Editing a minibinder against a TonB C-terminal domain-containing protein

The target was a TonB C-terminal domain-containing protein from Sphaerotilaceae.

Target sequence: MIPPAPVPAPAPLLGVNGLPLPKTPRTAAELRQQAAERMVAANPTHSYMGKPQDILLAIPVLEVELHADGSIKRINVLRRPGQAPETLQIAIEALHRAAPFGDVSHLPTPWTFIETFLFNDDRKFKPRTLDGG

Starting binder sequence: SEELFEFLKKKMRRYKKKLIKEVRKNIKDEEKREAAIDAIHYLFEQMYVELAANIGANKKTLYKLFKKKFAAVLKEAKKMMKEYKKPRKQ

Computed backbone of the complex, before any changes:
Amino acid sequence: MIPPAPVPAPAPLLGVNGLPLPKTPRTAAELRQQAAERMVAANPTHSYMGKPQDILLAIPVLEVELHADGSIKRINVLRRPGQAPETLQIAIEALHRAAPFGDVSHLPTPWTFIETFLFNDDRKFKPRTLDGG
Amino acid sequence: SEELFEFLKKKMRRYKKKLIKEVRKNIKDEEKREAAIDAIHYLFEQMYVELAANIGANKKTLYKLFKKKFAAVLKEAKKMMKEYKKPRKQ
């Protein structure tokens, strides 16, 4: 009788949020792009990728300070939503679910990125960074 | 009142341009400047929609609504300018 079946190919390494480990960004622009992509991937029930509605429900703006390893050090609220105040907490939680954002130790300080959250009426966000238009 | 609404629309457009000019002059951080300009567009569009929804009101009522909303927009813009001028911490 022949030995047991072949071992399946190893699965990619995943972080605690279920996403692949982040790539090391080479520039601040790559950091911002990867962070936005990770926010959508980590928040499928609170994000969207289609065209934003003409009149958005809210557009909170958050500044994210990072430790060298890309974990969140601090979140600063640059702009609070003018209505639908719960959207601020949704955005903050979305950042925590998407962290870490990649090793930034080689980038110039300060290690930060800024994102505007384009909330639709369903309380789902699209990062402005991913809105081409 | 359509006549008053058209006048207020032109006033809003002029002040929006003025605020965007102030943002470009005073906010050095590129990402904060981008976010500030986005917010100014959003605030004025919301005010426009609210006024348009009340275009049928008499002139006194429409103007009172404009004054209230415009003051709120300017207050928010001032708060944003103050916060966004701060440099990022090291």
């Amino acid at each position: 009788m022949i030995p047991p079946a072949p071992v399946p190919a190893p699965a990619p390494l995943l972080g605690v949020n279920g996403l692949p480990l982040p790539k090391t960004p080479r520039t601040a622009a790559e950091l911002r792009q990867q962070a936005a992509e990770r926010m959508v991937a980590a928040n499928p029930t609170h994000s969207y990728m289609g065209k934003p509605q003409d009149i958005l429900l809210a557009i909170p703006v958050l500044e994210v300070e990072l430790h060298a390893d890309g974990s969140i050090k601090r979140i600063n609220v640059l702009r609070r939503p003018g209505q639908a105040p719960e959207t601020l907490q949704i955005a903050i939680e979305a950042l925590h679910r998407a962290a870490p954002f990649g090793d930034v130790s080689h980038l110039p300080t300060p290690w930060t990125f800024i994102e505007t959250f384009l909330f639709n009426d369903d309380r789902k966000f699209k990062p402005r960074t991913l809105d081409g238009g | 009142s359509e006549e008053l609404f058209e006048f207020l629309k032109k006033k809003m457009r002029r002040y929006k341009k003025k605020l965007i000019k102030e943002v470009r002059k005073n906010i050095k951080d590129e990402e904060k400047r981008e976010a500030a300009i986005d917010a100014i567009h959003y605030l004025f569009e919301q005010m426009y929609v609210e006024l348009a929804a009340n275009i049928g009101a008499n002139k006194k009522t429409l103007y009172k609504l404009f004054k209230k909303k415009f003051a709120a927009v300017l207050k928010e813009a001032k708060k944003m300018m103050k916060e966004y001028k701060k440099p990022r911490k090291q």

Every structure and every effect on binding described here came from computation, not from experiment.

1. With arginine in place of both Glu50 and Ala53 in the binder's second helix, the modelled interaction got much stronger. Neither original residue had held a steady contact, whereas Arg50 lay against target Ile55 and Arg53 formed a salt bridge with target Asp54. Binder Tyr42 also gained contacts with target Leu118 and Arg128. Positive charge near Asp54 plausibly helped, but neither edit could be credited separately. This variant became the current lead.

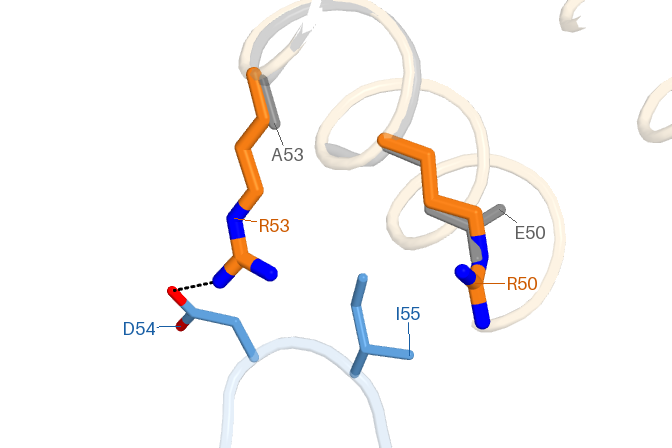
Arginine in place of Glu50 and Ala53 near target Asp54 and Ile55, with the old binder overlaid on the new pose, old side chains gray, new ones orange and target residues blue. Only one of the repeated predictions is pictured each time, with dashes for its possible hydrogen bonds; some don't hold up in repeat predictions, and the text doesn't count them.

2. Arginine in place of Lys32, in the second helix, was expected to enhance affinity. Both side chains formed a salt bridge with target Glu63 and rested on target Leu78 and Ile114, while binder Glu31 gained a hydrogen bond to target Thr112. Arginine's broader, flatter charged group may have fitted the same site better. The edit was kept.

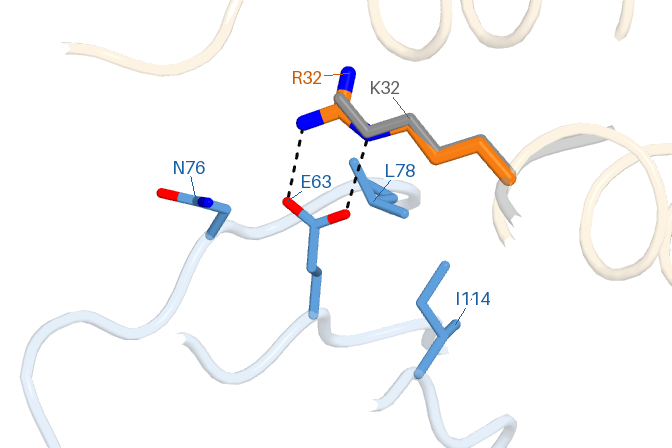
Arginine in place of Lys32, with target Glu63, Asn76, Leu78 and Ile114.

3. Glutamate in place of both Lys11 and Arg88 sent computed binding down. Position 11, in the first helix, had no lasting contact either way. Arg88, in the binder's tail, had paired with target Glu63 and touched Glu65 and Thr112, but Glu88 only grazed target Pro110. Reversing the charge beside these acidic residues was the likely cause, and both edits were dropped.

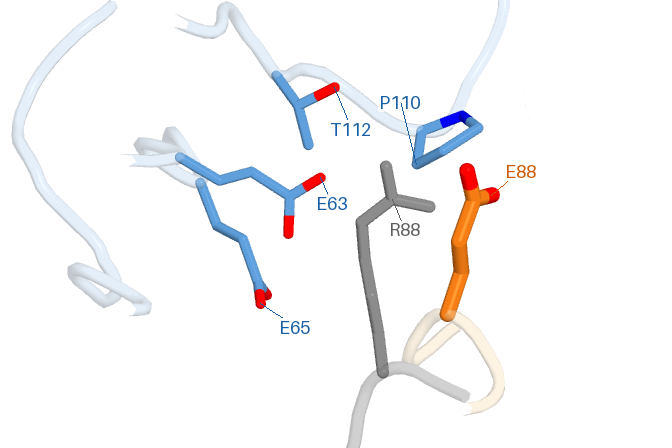
Glutamate in place of Arg88, with target Glu63, Glu65, Pro110 and Thr112.

4. With tyrosine in place of both binder Arg32 and Glu83, the modelled interface deteriorated sharply. Tyr32 still met target Leu78 and Ile114, but a hydrogen bond replaced the salt bridge to target Glu63. Position 83, in the third helix, touched Leu78 before and after. The lost charge pairing seemed the better explanation, although either bulky ring could have contributed. The current lead stood.

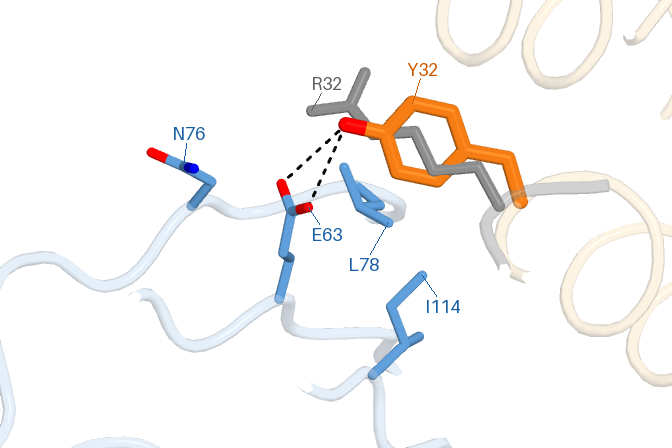
Tyrosine in place of binder Arg32, with target Glu63, Asn76, Leu78 and Ile114.

5. Asparagine in place of Gln46 and leucine in place of Met47, both in the second helix, left computed binding about level. The shorter amide preserved glutamine's contact with target Ile55 and its hydrogen bond to the backbone of target Leu56, which probably explained the tolerance. Position 47 had no regular partner in either form. Neither edit was kept.

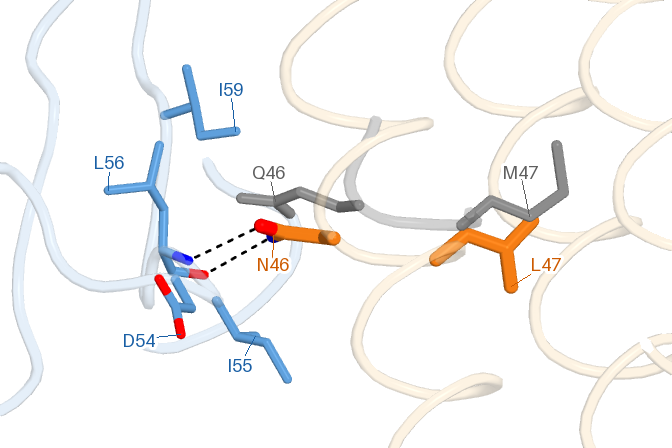
Asparagine in place of Gln46 and leucine in place of Met47, with target Asp54, Ile55, Leu56 and Ile59.

6. Given asparagine in place of Glu31 and valine in place of Ala39, the modelled interface improved. In the second helix, position 31 traded its hydrogen bond to target Thr112 for packing against Ile114, and Val39 settled against target Arg79, which alanine had scarcely reached. Closer packing may have outweighed binder Tyr42 losing its contact with target Leu56 and its hydrogen bond to Arg128. Both edits, untested separately, entered the current lead.

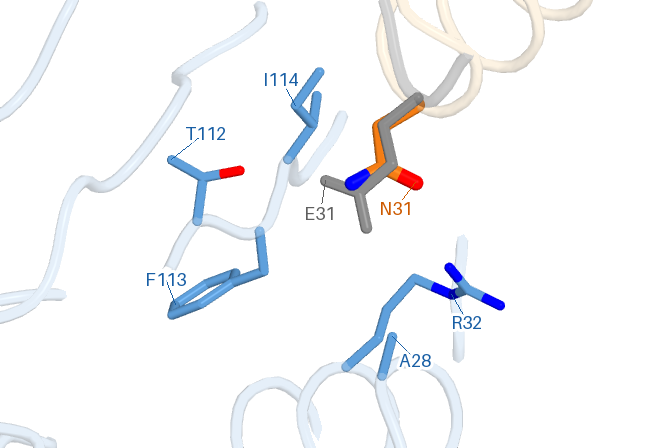
Asparagine in place of Glu31, with target Arg32, Thr112, Phe113 and Ile114.

7. Arginine in place of Glu34, in the second helix, made little difference to predicted affinity. Glutamate had only brushed the target's Arg32, whereas arginine pressed against it, bringing like charges together. That packing and a new hydrogen bond from binder Tyr42 to target Asp131 may have offset the repulsion. The edit was set aside.

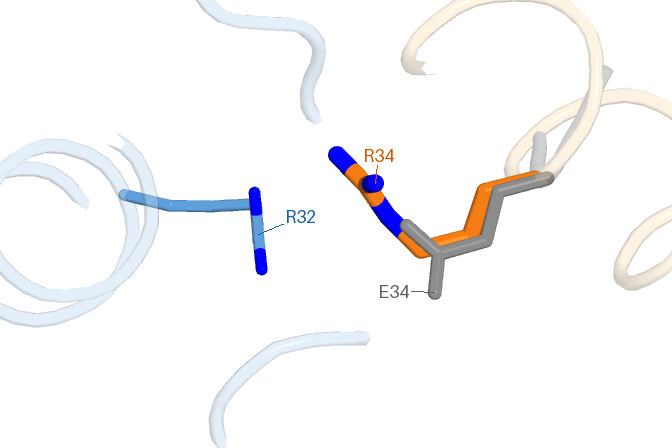
Arginine in place of Glu34, beside target Arg32.

8. With isoleucine in place of Tyr84, in the third helix, the modelled interaction stayed about as strong. Either residue covered target Leu78, suggesting that this hydrophobic contact did not require an aromatic ring. Binder Met80 picked up contacts with target Val61 and Arg79 without evident benefit, and the current lead kept tyrosine.

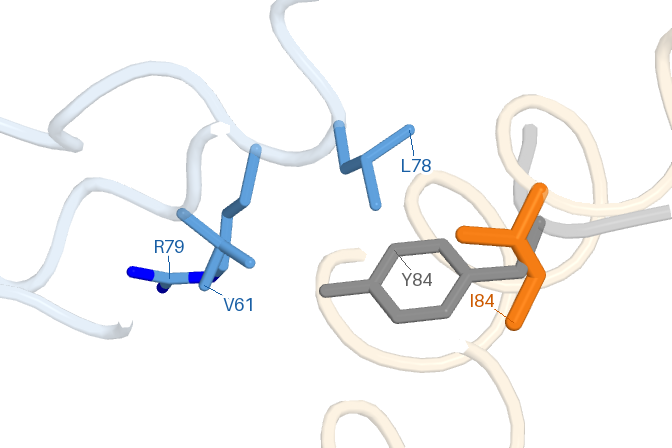
Isoleucine in place of Tyr84, with target Val61, Leu78 and Arg79.

9. Glutamate in place of Tyr15 was expected to leave affinity essentially unchanged. This first-helix position did not engage the target with either side chain, so the added charge presumably had nothing to act on. The edit was not carried forward.

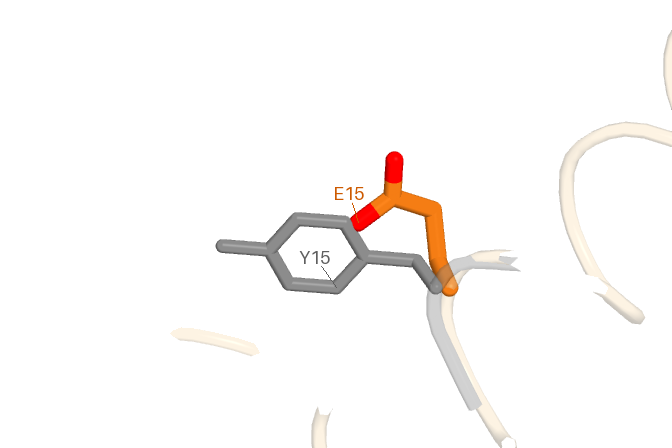
Glutamate in place of Tyr15, with no target residue near enough to show.

10. Proline in place of Glu30 hardly moved computed binding. Neither residue made a stable target contact. Proline often disrupts helices, but this position lay at the start of the second helix, where its ring is usually easier to accommodate. Glu30 stayed.

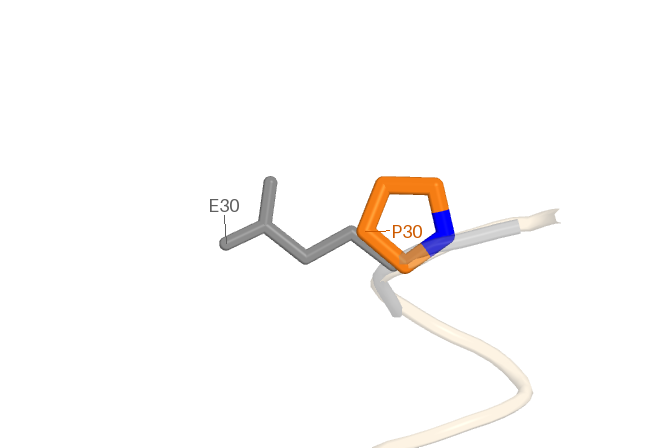
Proline in place of Glu30, with no target residue close enough to appear.

11. Combining asparagine in place of Gln46 with isoleucine in place of Tyr84 left the modelled interface about as good as the current lead's. Asn46 again held target Ile55 and the Leu56 backbone, while Ile84 now only skimmed target Leu78. Binder Tyr42 regained its Leu56 contact and its hydrogen bond to target Arg128, with no net advantage. Neither edit was adopted.

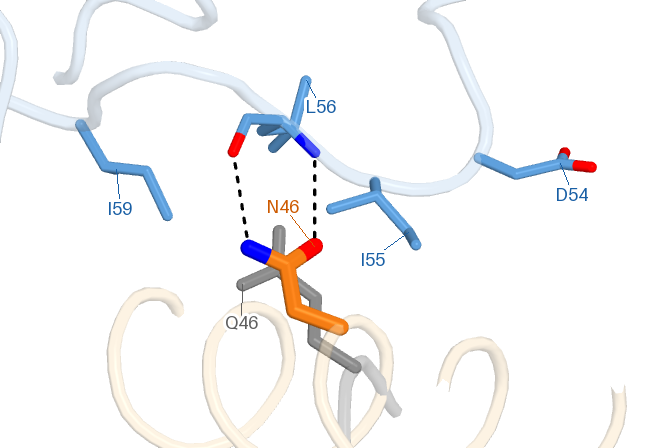
Asparagine in place of Gln46, with target Asp54, Ile55, Leu56 and Ile59.

12. With leucine in place of Gln46 and tyrosine in place of Glu76, the modelled interaction got weaker. Leu46 still touched target Ile55, but its side chain could not hydrogen bond to the Leu56 backbone. In the third helix, Tyr76 leaned on target Arg79 where glutamate had formed a salt bridge. Either lost polar interaction could have been responsible, and the variant was discarded.

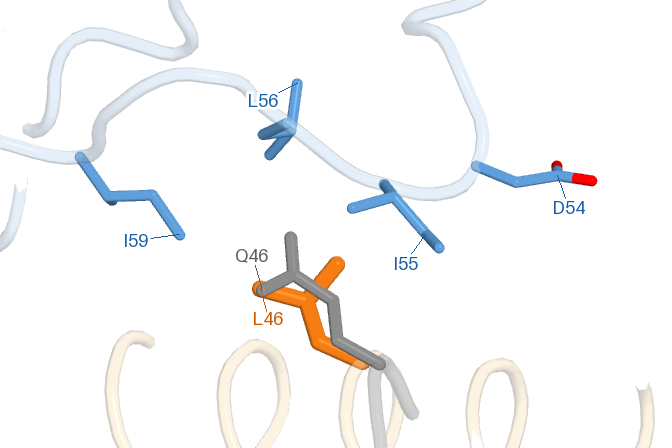
Leucine in place of Gln46, with target Asp54, Ile55, Leu56 and Ile59.

13. Asparagine in place of Gln46 with serine in place of Glu76 held computed binding roughly steady. The bond to the target's Leu56 backbone survived, and Ser76 hydrogen bonded to target Arg79, which binder Leu43 now also contacted. The salt bridge thus looked dispensable, pointing to Leu46, or perhaps the bulk of Tyr76, as the previous variant's problem. The current lead was unchanged.

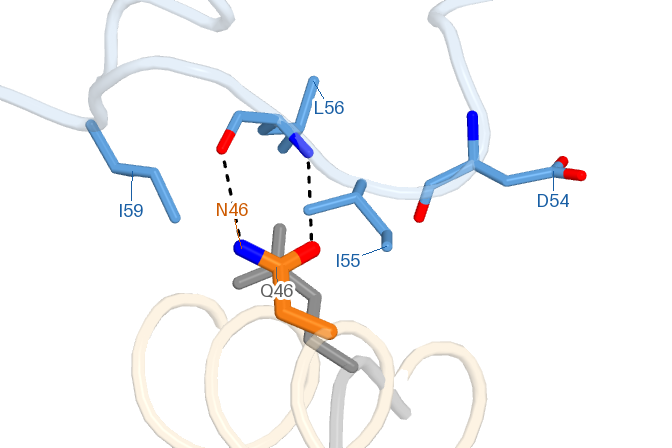
Asparagine in place of Gln46, near target Asp54, Ile55, Leu56 and Ile59.

14. Histidine in place of binder Arg32 and glutamine in place of Arg88 were expected to reduce affinity. His32 kept the packing against target Leu78 and Ile114 and hydrogen bonded to Glu63, while Gln88 lost its hold on the target. Neither formed a salt bridge with Glu63, which again suggested that positive charge mattered there, though the two effects could not be separated. Both arginines stayed.

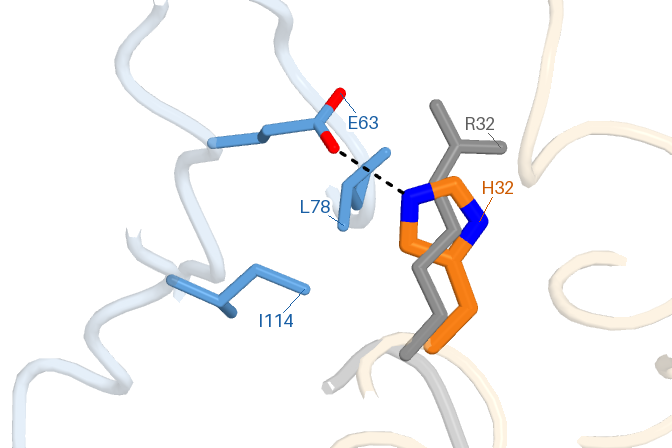
Histidine in place of binder Arg32, with target Glu63, Leu78 and Ile114.

15. With glutamine in place of Glu83 and leucine in place of Pro87, the modelled interaction was much the same. Gln83 remained against target Leu78 and added a hydrogen bond to the backbone of target Val77, which brought no apparent gain. Position 87, in the tail, had no consistent contact either way. Neither edit was retained.

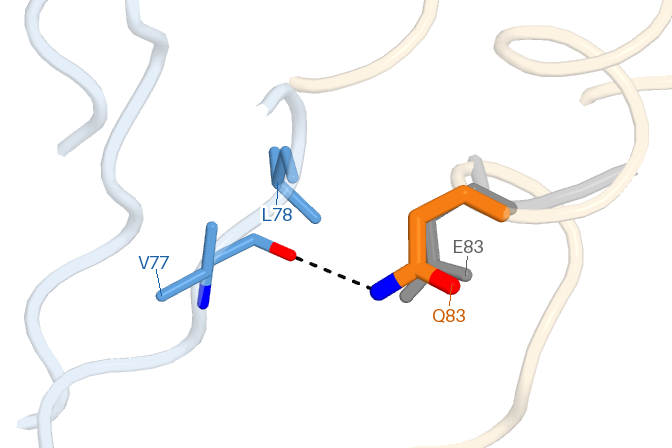
Glutamine in place of Glu83, with target Val77 and Leu78.

16. Tryptophan in place of Leu43 and glycine in place of Glu76 produced no clear change in computed binding. From the second helix, Trp43 lay against target Arg79, which leucine had only just reached, while Gly76 gave up the salt bridge to it. The ring may have compensated, or the bridge may have contributed little. The variant was not adopted.

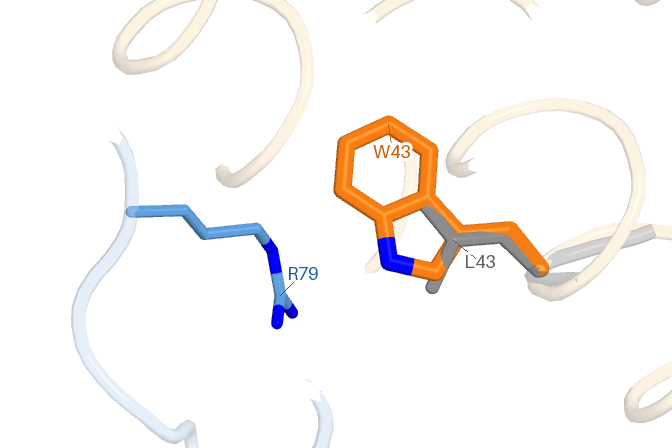
Tryptophan in place of Leu43, beside target Arg79.

The best design overall was variant 6, carrying Asn31, Arg32, Val39, Arg50 and Arg53. Its computed binding was far better than the starting design's, and its interface was predicted with confidence.

Final binder sequence: SEELFEFLKKKMRRYKKKLIKEVRKNIKDENRREAAIDVIHYLFEQMYVRLARNIGANKKTLYKLFKKKFAAVLKEAKKMMKEYKKPRKQ

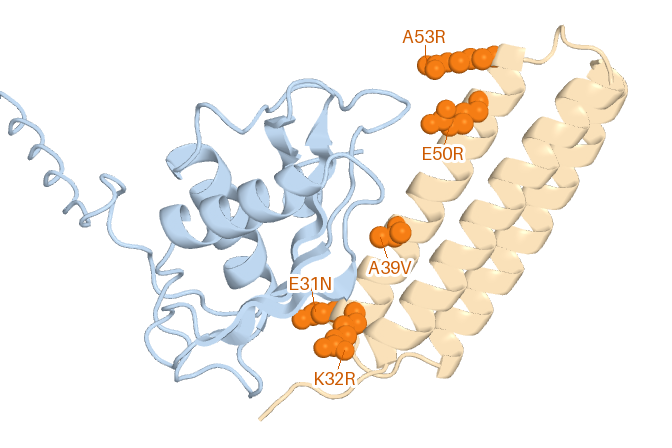
The final complex, with the target pale blue, the binder pale orange and side chains that differ from the start as orange spheres.

The predictions favored positive charge facing target Glu63, supplied by arginine at binder positions 32 and 88. Arg32, which also covered target Leu78 and Ile114, was the only edit shown to help on its own. At the target's Asp54 to Leu56 loop, they favored glutamine or asparagine at binder position 46 to bond with the backbone, plus arginines at 50 and 53 as a pair, although the Arg53 salt bridge was not a steady feature of the final model.

The favored packing came from binder Asn31 and Val39 together, against target Ile114 and Arg79, and from tyrosine or isoleucine at 84 beside target Leu78. Binder Tyr42 against target Ile59, Leu118 and Arg128, and binder Asp38 paired with Arg128, also carried the modelled interface but were never edited. Edits at binder positions 15, 30 and 34 offered nothing, and position 76 tolerated small residues in the combinations tried. The changes to avoid, inferred from paired edits, were removing or reversing the positive charge at 32 or 88 and putting a nonpolar side chain at 46.